Q: The target is a GAF domain-containing protein from Wallemia, with this sequence: MVHADAAAIDKSQSKQEIYDNIIDNLGSLITGQSNWISNLSNAASILFWTLRDLNKVNWAGFYMHNKSTAILELGPFHGLPACQTIKAELNKGICADTFCKAQAILVPNVDEYPGKHIACDSTTKSELVVPLFASTGVCVGVMDFDSLVIGGFDDVDKDNMVKIAALLTKHCDFNNLL

The starting minibinder is: MLPEDEAARLLQEAIDIILRSGSSTDKIDAFLSALKAAGQFGGNASEEDRELFERVVDSFIEN

This is the structural model for those sequences.
């Protein structure tokens, strides 16, 4: 049975130890499970509830690429309602840039991010977005994390989110997006 | 030039490596570069693209 205690933080743990536990717990939950809707839903839940107090996260979720329309579509998430679509083009916001570049983007202050920003929640102050790949190496979407504070994320967060995306790549069947 | 089976095996190995340890930012960035290079094969990549993929992934696995 999975519940809030699986996401609980021991205040004596380092941030890296917290992420190691997230990766272990998520790994145990999704091993042998190939449905990406389910796996991404559990990932968003674990990450939102674990990072809510640590990083002041107010949104954790995924945007999935629709190849036929060139649109990033809202996927599984935790948080307040969000934009349902984002154009998969450069300079259409942080998620779009992450997808197009296939590179993680850590934004310490969203008000300073160059280009056109999709402002789905005006209370967001910082953002971390990482690309999500199919096992073929094709980028199928992004993992997006919003924080209520400036500087809510650092390189420890970014590096571990890339590892979590890799864990999802390992177990998820993304063939319907290819 | 790598067959599709070999490319998948190399990517799986890279994923397993990144998950095993506290990887440096440089290793994480190299991992993302390897995945991006591999994605080019989804469009029936040229021989040039296949050679690039092989070099990137082999470098990541060996380092």

A: Every structure and outcome here comes from computational prediction, not from measurement.

Q: The first mutant has isoleucine in place of the binder's Leu32 and alanine in place of its Leu35. Is it a stronger binder, a weaker one, or unchanged?

A: A stronger binder, by prediction. Position 32 still rests against the target's Val162, and position 35 against its Phe133. Elsewhere, binder Ile18 and Thr25 gain packing with target Ala166 and Asp159, respectively, although binder Ser21 loses a backbone hydrogen bond and Asp29 nears a like charge. The smaller alanine may let the second helix settle better, but neither substitution is tested alone. Both enter the parent sequence, the best design so far.

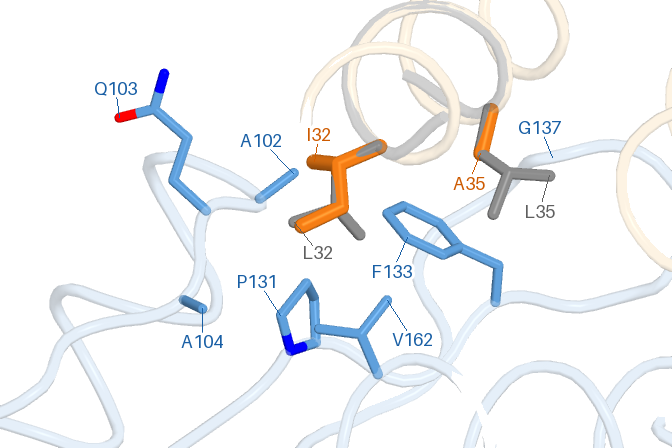
Isoleucine in place of Leu32 and alanine in place of Leu35, with old side chains gray, new ones orange, and target residues, including Phe133 and Val162, blue. These views use one predicted model apiece and draw its polar contacts as dashes; the text follows the consensus of the predictions, so the two can differ.

Q: How is binding affected by isoleucine in place of Leu19?

A: Hardly at all, in the prediction. In the first helix, leucine touches the target's Lys163 and Leu167, while isoleucine keeps only Leu167. That lost contact seems dispensable, and the parent sequence stays.

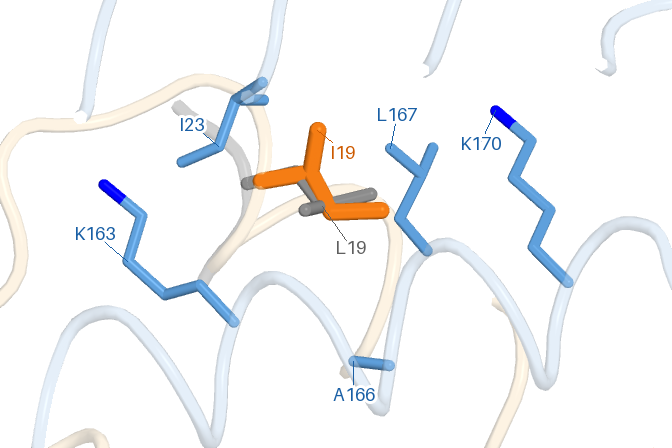
Isoleucine in place of Leu19, near target Lys163 and Leu167.

Q: Should I prioritize asparagine in place of Ile28 with histidine in place of Ala35?

A: No, predicted binding falls. Asparagine hydrogen-bonds to the target's Asp159 but gives up isoleucine's contact with its Lys163. Histidine reaches target Gly137 as well as Phe133. The binder shifts, and its Ile15 loses its packing while the third helix gains contacts. Histidine may be too bulky here, though either substitution could be responsible.

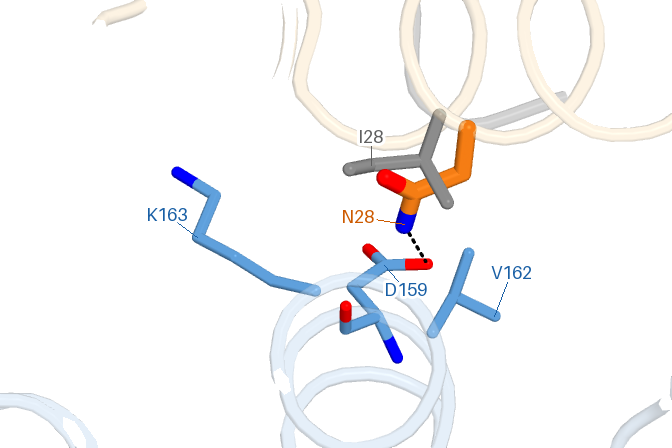
Asparagine in place of Ile28, near target Asp159, Val162 and Lys163.

Q: What happens to binding with aspartate in place of Gln12?

A: It is expected to stay put. Glutamine, in the first helix, only grazes the target's Lys170, whereas aspartate forms a salt bridge with it. Exposed charge pairs often give little net benefit because water already solvates them well, which may apply here. The substitution is not kept.

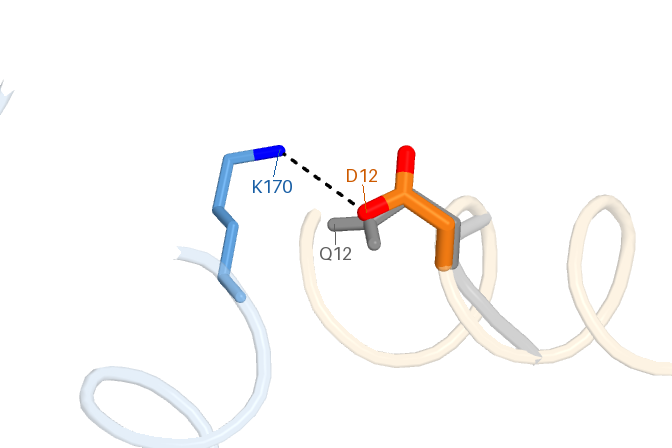
Aspartate in place of Gln12, near target Lys170.

Q: Before I order serine in place of Gln12 with leucine in place of Phe31, does the pair hurt binding?

A: Yes, predicted binding suffers badly, and the mutant cannot be placed reliably on the target. In the parent sequence, Gln12 makes little contact, while Phe31 in the second helix covers the target's Val162 and Ala166. Losing that broad hydrophobic ring is the likelier cause, though it is not isolated.

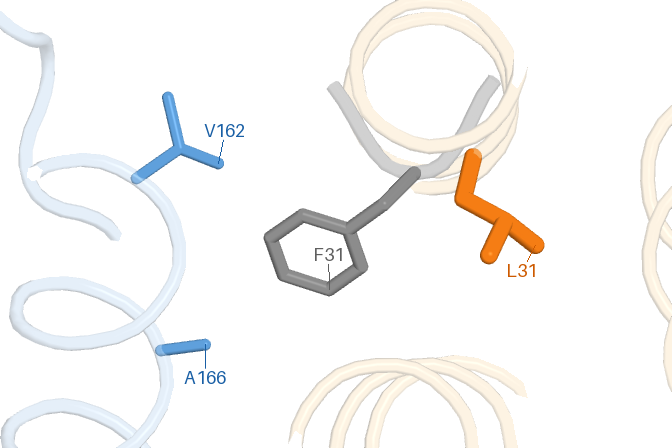
Leucine in place of Phe31, near target Val162 and Ala166.

Q: Assume serine in place of Asp29 and proline in place of Phe31. Is binding predicted to drop?

A: Yes, it is predicted to drop steeply, with no dependable bound arrangement. The mutant gives up both the ring and Asp29's salt bridge to the target's Lys158. Proline also lacks the backbone hydrogen that a helix relies on, so any of these could contribute.

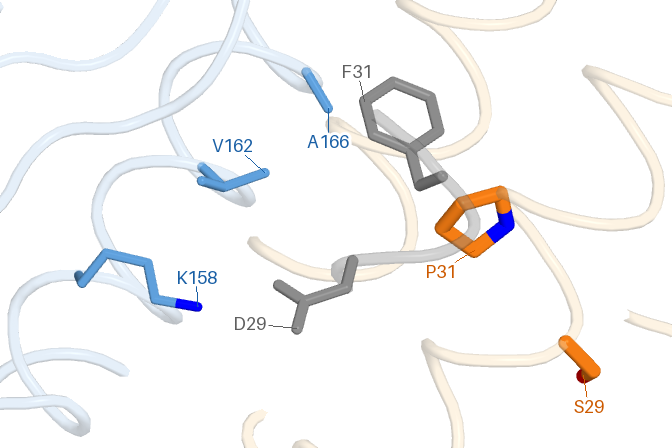
Proline in place of Phe31 and serine in place of Asp29, overlaid on the parent sequence's pose near target Lys158, Val162 and Ala166.

Q: Where does serine in place of Pro3 belong: stronger, weaker or no change?

A: Stronger, according to the prediction. Neither residue makes lasting contact with the target from this loop near the binder's start, so the contacts do not explain the gain. Ser3 joins the parent sequence.

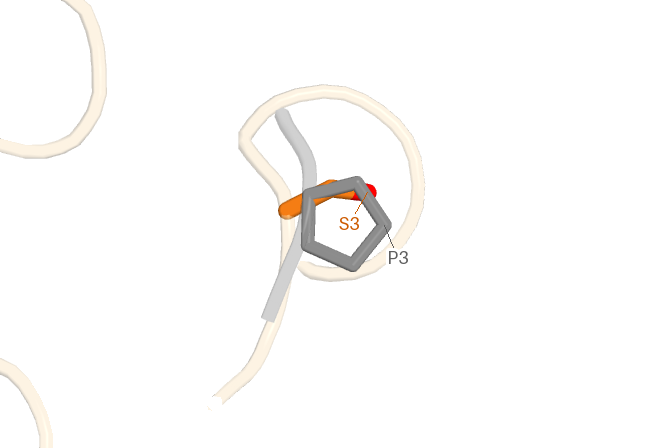
Serine in place of Pro3, with no target residue close enough to show.

Q: How do threonine in place of Ile32 and lysine in place of Ala35 affect binding?

A: Very negatively, as modelled, and no trustworthy complex emerges. The old side chains lie against the target's Val162 and Phe133. A hydroxyl and a long, charged side chain are probably poor partners for that hydrophobic surface, though their effects cannot be separated.

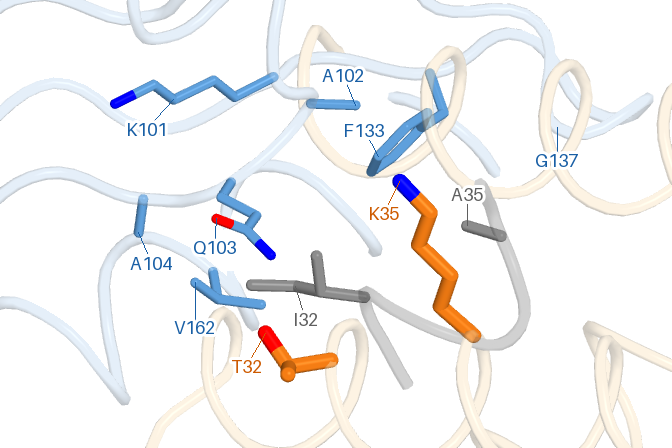
Threonine in place of Ile32 and lysine in place of Ala35, overlaid on the parent sequence's pose near target Phe133 and Val162.

Q: Does serine in place of Ala8 with tyrosine in place of Ser21 deserve priority?

A: Not particularly, as predicted binding is about the same. Both old residues only skim the target. Ser8 now hydrogen-bonds to the backbone of target Ser135, and Tyr21, in a loop, lies against target Asp20 and Asp24, hydrogen-bonding to the latter. These bonds may merely replace bonds to water. The parent sequence stands.

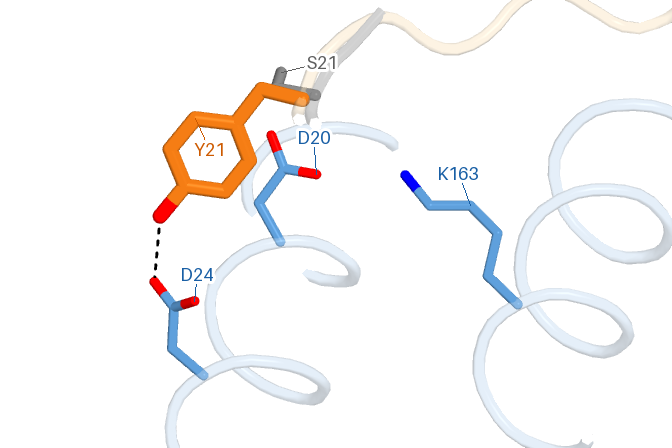
Tyrosine in place of Ser21, near target Asp20, Asp24 and Lys163.

Q: What happens with aspartate in place of Glu4 and leucine in place of Ile18?

A: Predicted binding goes down. Position 4 loses a faint contact with the target's Thr136, and position 18 trades target Ala166 for Lys163. Binder Ser21 regains its backbone hydrogen bond to that lysine. Leucine may fit the nonpolar surface less well, but either first-helix substitution could matter.

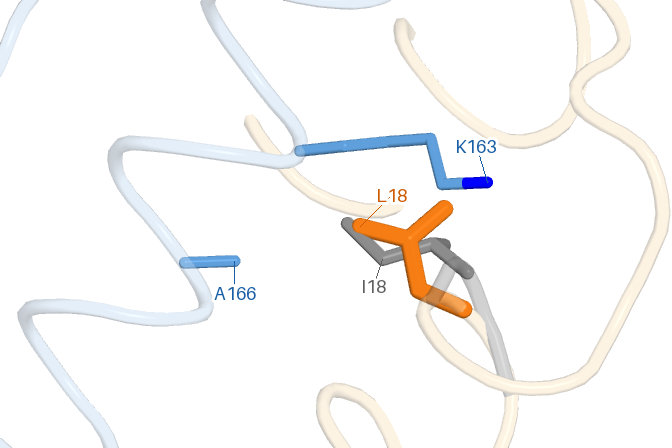
Leucine in place of Ile18, near target Lys163 and Ala166.

Q: Before alanine in place of Gln12 and proline in place of Gly39 go on the order sheet, do they hurt binding?

A: Yes, severely in the prediction, which leaves the binder's placement uncertain. Both old residues touch the target only lightly, Gly39 at the target loop from Thr136 to Val138. Since position 12 tolerates aspartate, I suspect that proline distorts the second helix or crowds that loop.

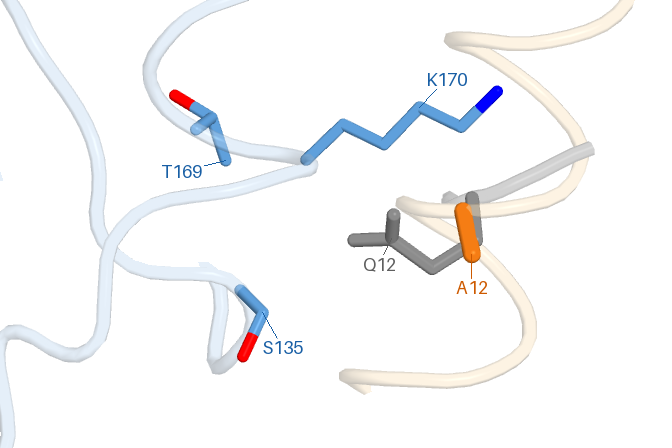
Alanine in place of Gln12, near target Ser135, Thr169 and Lys170.

Q: Suppose tyrosine goes in place of Thr25. Is binding predicted to drop?

A: Yes, a large drop is predicted. Threonine, early in the second helix, both touches and hydrogen-bonds to the target's Asp159. Tyrosine keeps the touch but loses the bond, presumably because its hydroxyl sits much farther from the backbone.

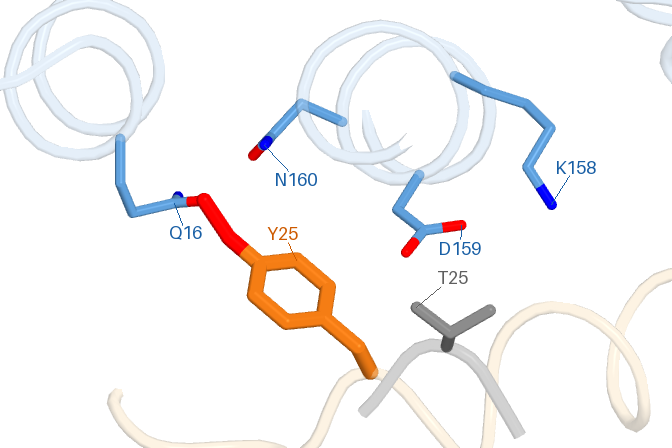
Tyrosine in place of Thr25, near target Lys158, Asp159 and Asn160.

Q: How would you sort valine in place of Ile15 with serine in place of Ala38: stronger, weaker or unchanged?

A: Weaker, as computed. The shorter valine still meets the target's Ala166 and Lys170 but no longer its Thr169. Serine turns a glancing contact into a hydrogen bond with the backbone of target Thr136. The lost packing may outweigh that bond, or serine may carry its own cost.

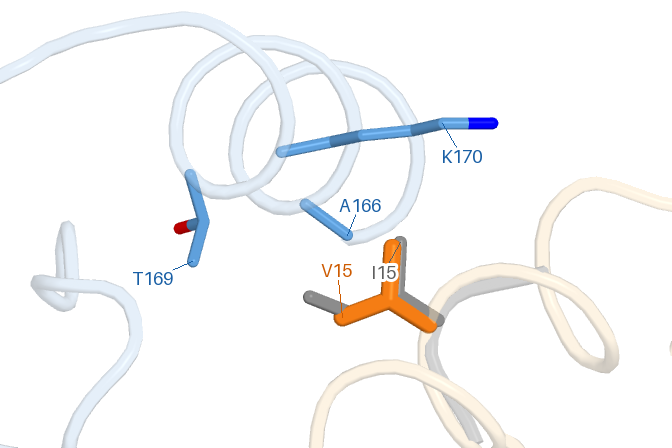
Valine in place of Ile15, near target Ala166, Thr169 and Lys170.

Q: How is binding affected by isoleucine in place of Ala35?

A: Negatively, and by a wide predicted margin. Both side chains meet the target's Phe133. Farther off, binder Leu19 loses contact with target Lys163, while binder Ser21 gains a backbone hydrogen bond to it. This lone substitution suggests that a bulky, branched residue at 35 disturbs how the binder sits.

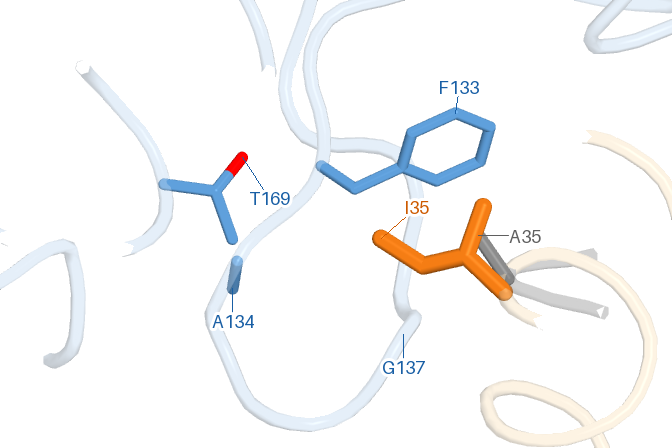
Isoleucine in place of Ala35, near target Phe133, Ala134 and Gly137.

Q: Should I prioritize glycine in place of Ala8 with valine in place of Ala35?

A: No, predicted binding falls sharply. Glycine loses alanine's light contact with the target's Ser135 and Thr136, and valine touches target Gly137 in addition to Phe133. Crowding at 35 would fit the isoleucine result, although flexible glycine may also loosen the first helix.

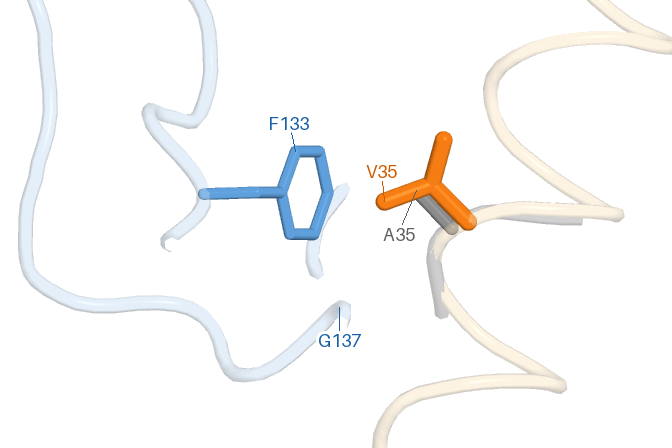
Valine in place of Ala35, near target Phe133 and Gly137.

Q: What happens to binding with asparagine in place of Thr25 and leucine in place of Phe31?

A: It is expected to go far down, with no convincing docked structure. The mutant replaces both the threonine bonded to the target's Asp159 and the ring over its Val162 and Ala166. Either loss might be enough.

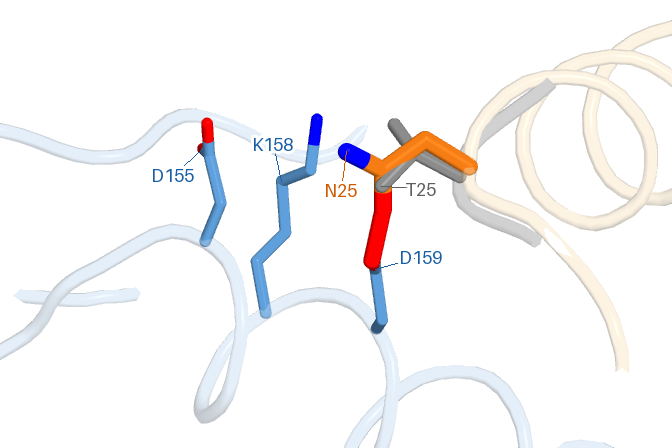
Asparagine in place of Thr25, near target Asp155, Lys158 and Asp159.

Q: Before I order alanine in place of Ile28 with valine in place of Asp49, do they hurt binding?

A: No, they are predicted to help greatly. Alanine keeps contact with the target's Asp159 and Val162 but leaves its Lys163. Position 49, in the third helix, has no consistent target contact either way. The binder shifts: its Ser24 and the backbone of its Thr25 gain hydrogen bonds to target Asp159, while its Ile15 loses some packing and its Asp16 loses a salt bridge to target Lys170. A smaller residue at 28 may let the second helix approach more closely, but Val49 could contribute indirectly. Both are carried forward.

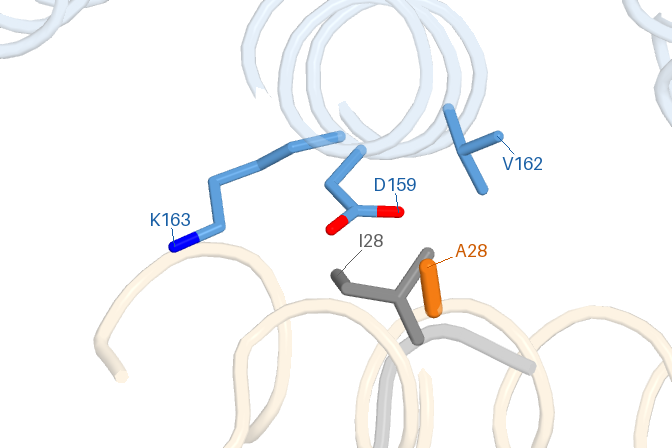
Alanine in place of Ile28, near target Asp159, Val162 and Lys163.

Q: Which design comes out best overall?

A: That mutant, which is predicted to bind far better than the start. It carries Ser3, Ala28, Ile32, Ala35 and Val49: MLSEDEAARLLQEAIDIILRSGSSTDKADAFISAAKAAGQFGGNASEEVRELFERVVDSFIEN

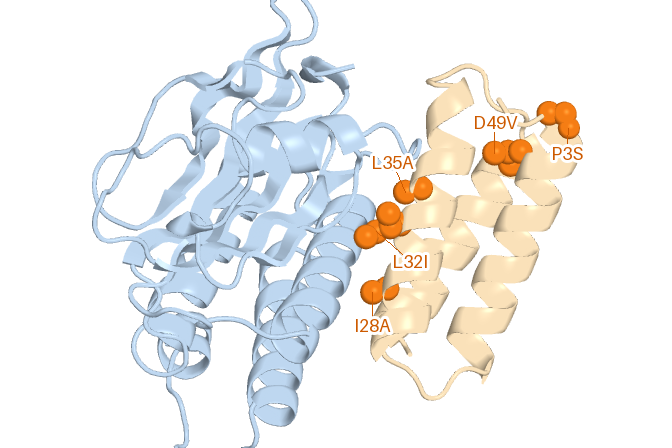
The whole final complex, with the target pale blue, the binder pale orange, and side chains that differ from the start as orange spheres.

Q: What does this target want from a binder?

A: The predictions favor a helix lying close against the target's Phe133, Val162 and Ala166. The binder covers that patch with aromatic Phe31 and aliphatic Ile32, flanked by small alanines at 28 and 35. At one end, the short hydroxyl side chains of its Ser24 and Thr25 hydrogen-bond to target Asp159. At the other, its Lys36 and Gly39 bond to the target backbone at Lys101 and Thr136, respectively.

In the final model, the binder's third helix adds hydrophobic contacts, with Phe53 on the target loop around Thr136, and Val57, Phe60 and Ile61 along the target helix between Val162 and Lys170. Binder Asp58 pairs with that lysine.

The predictions disfavor bulk at binder positions 25 and 35. On the less direct evidence of paired substitutions, they also disfavor losing the ring at 31, putting polar residues against the hydrophobic patch, and placing proline in the second helix. Extra polar contacts around the rim bring little predicted benefit, so a close fit at the center comes first.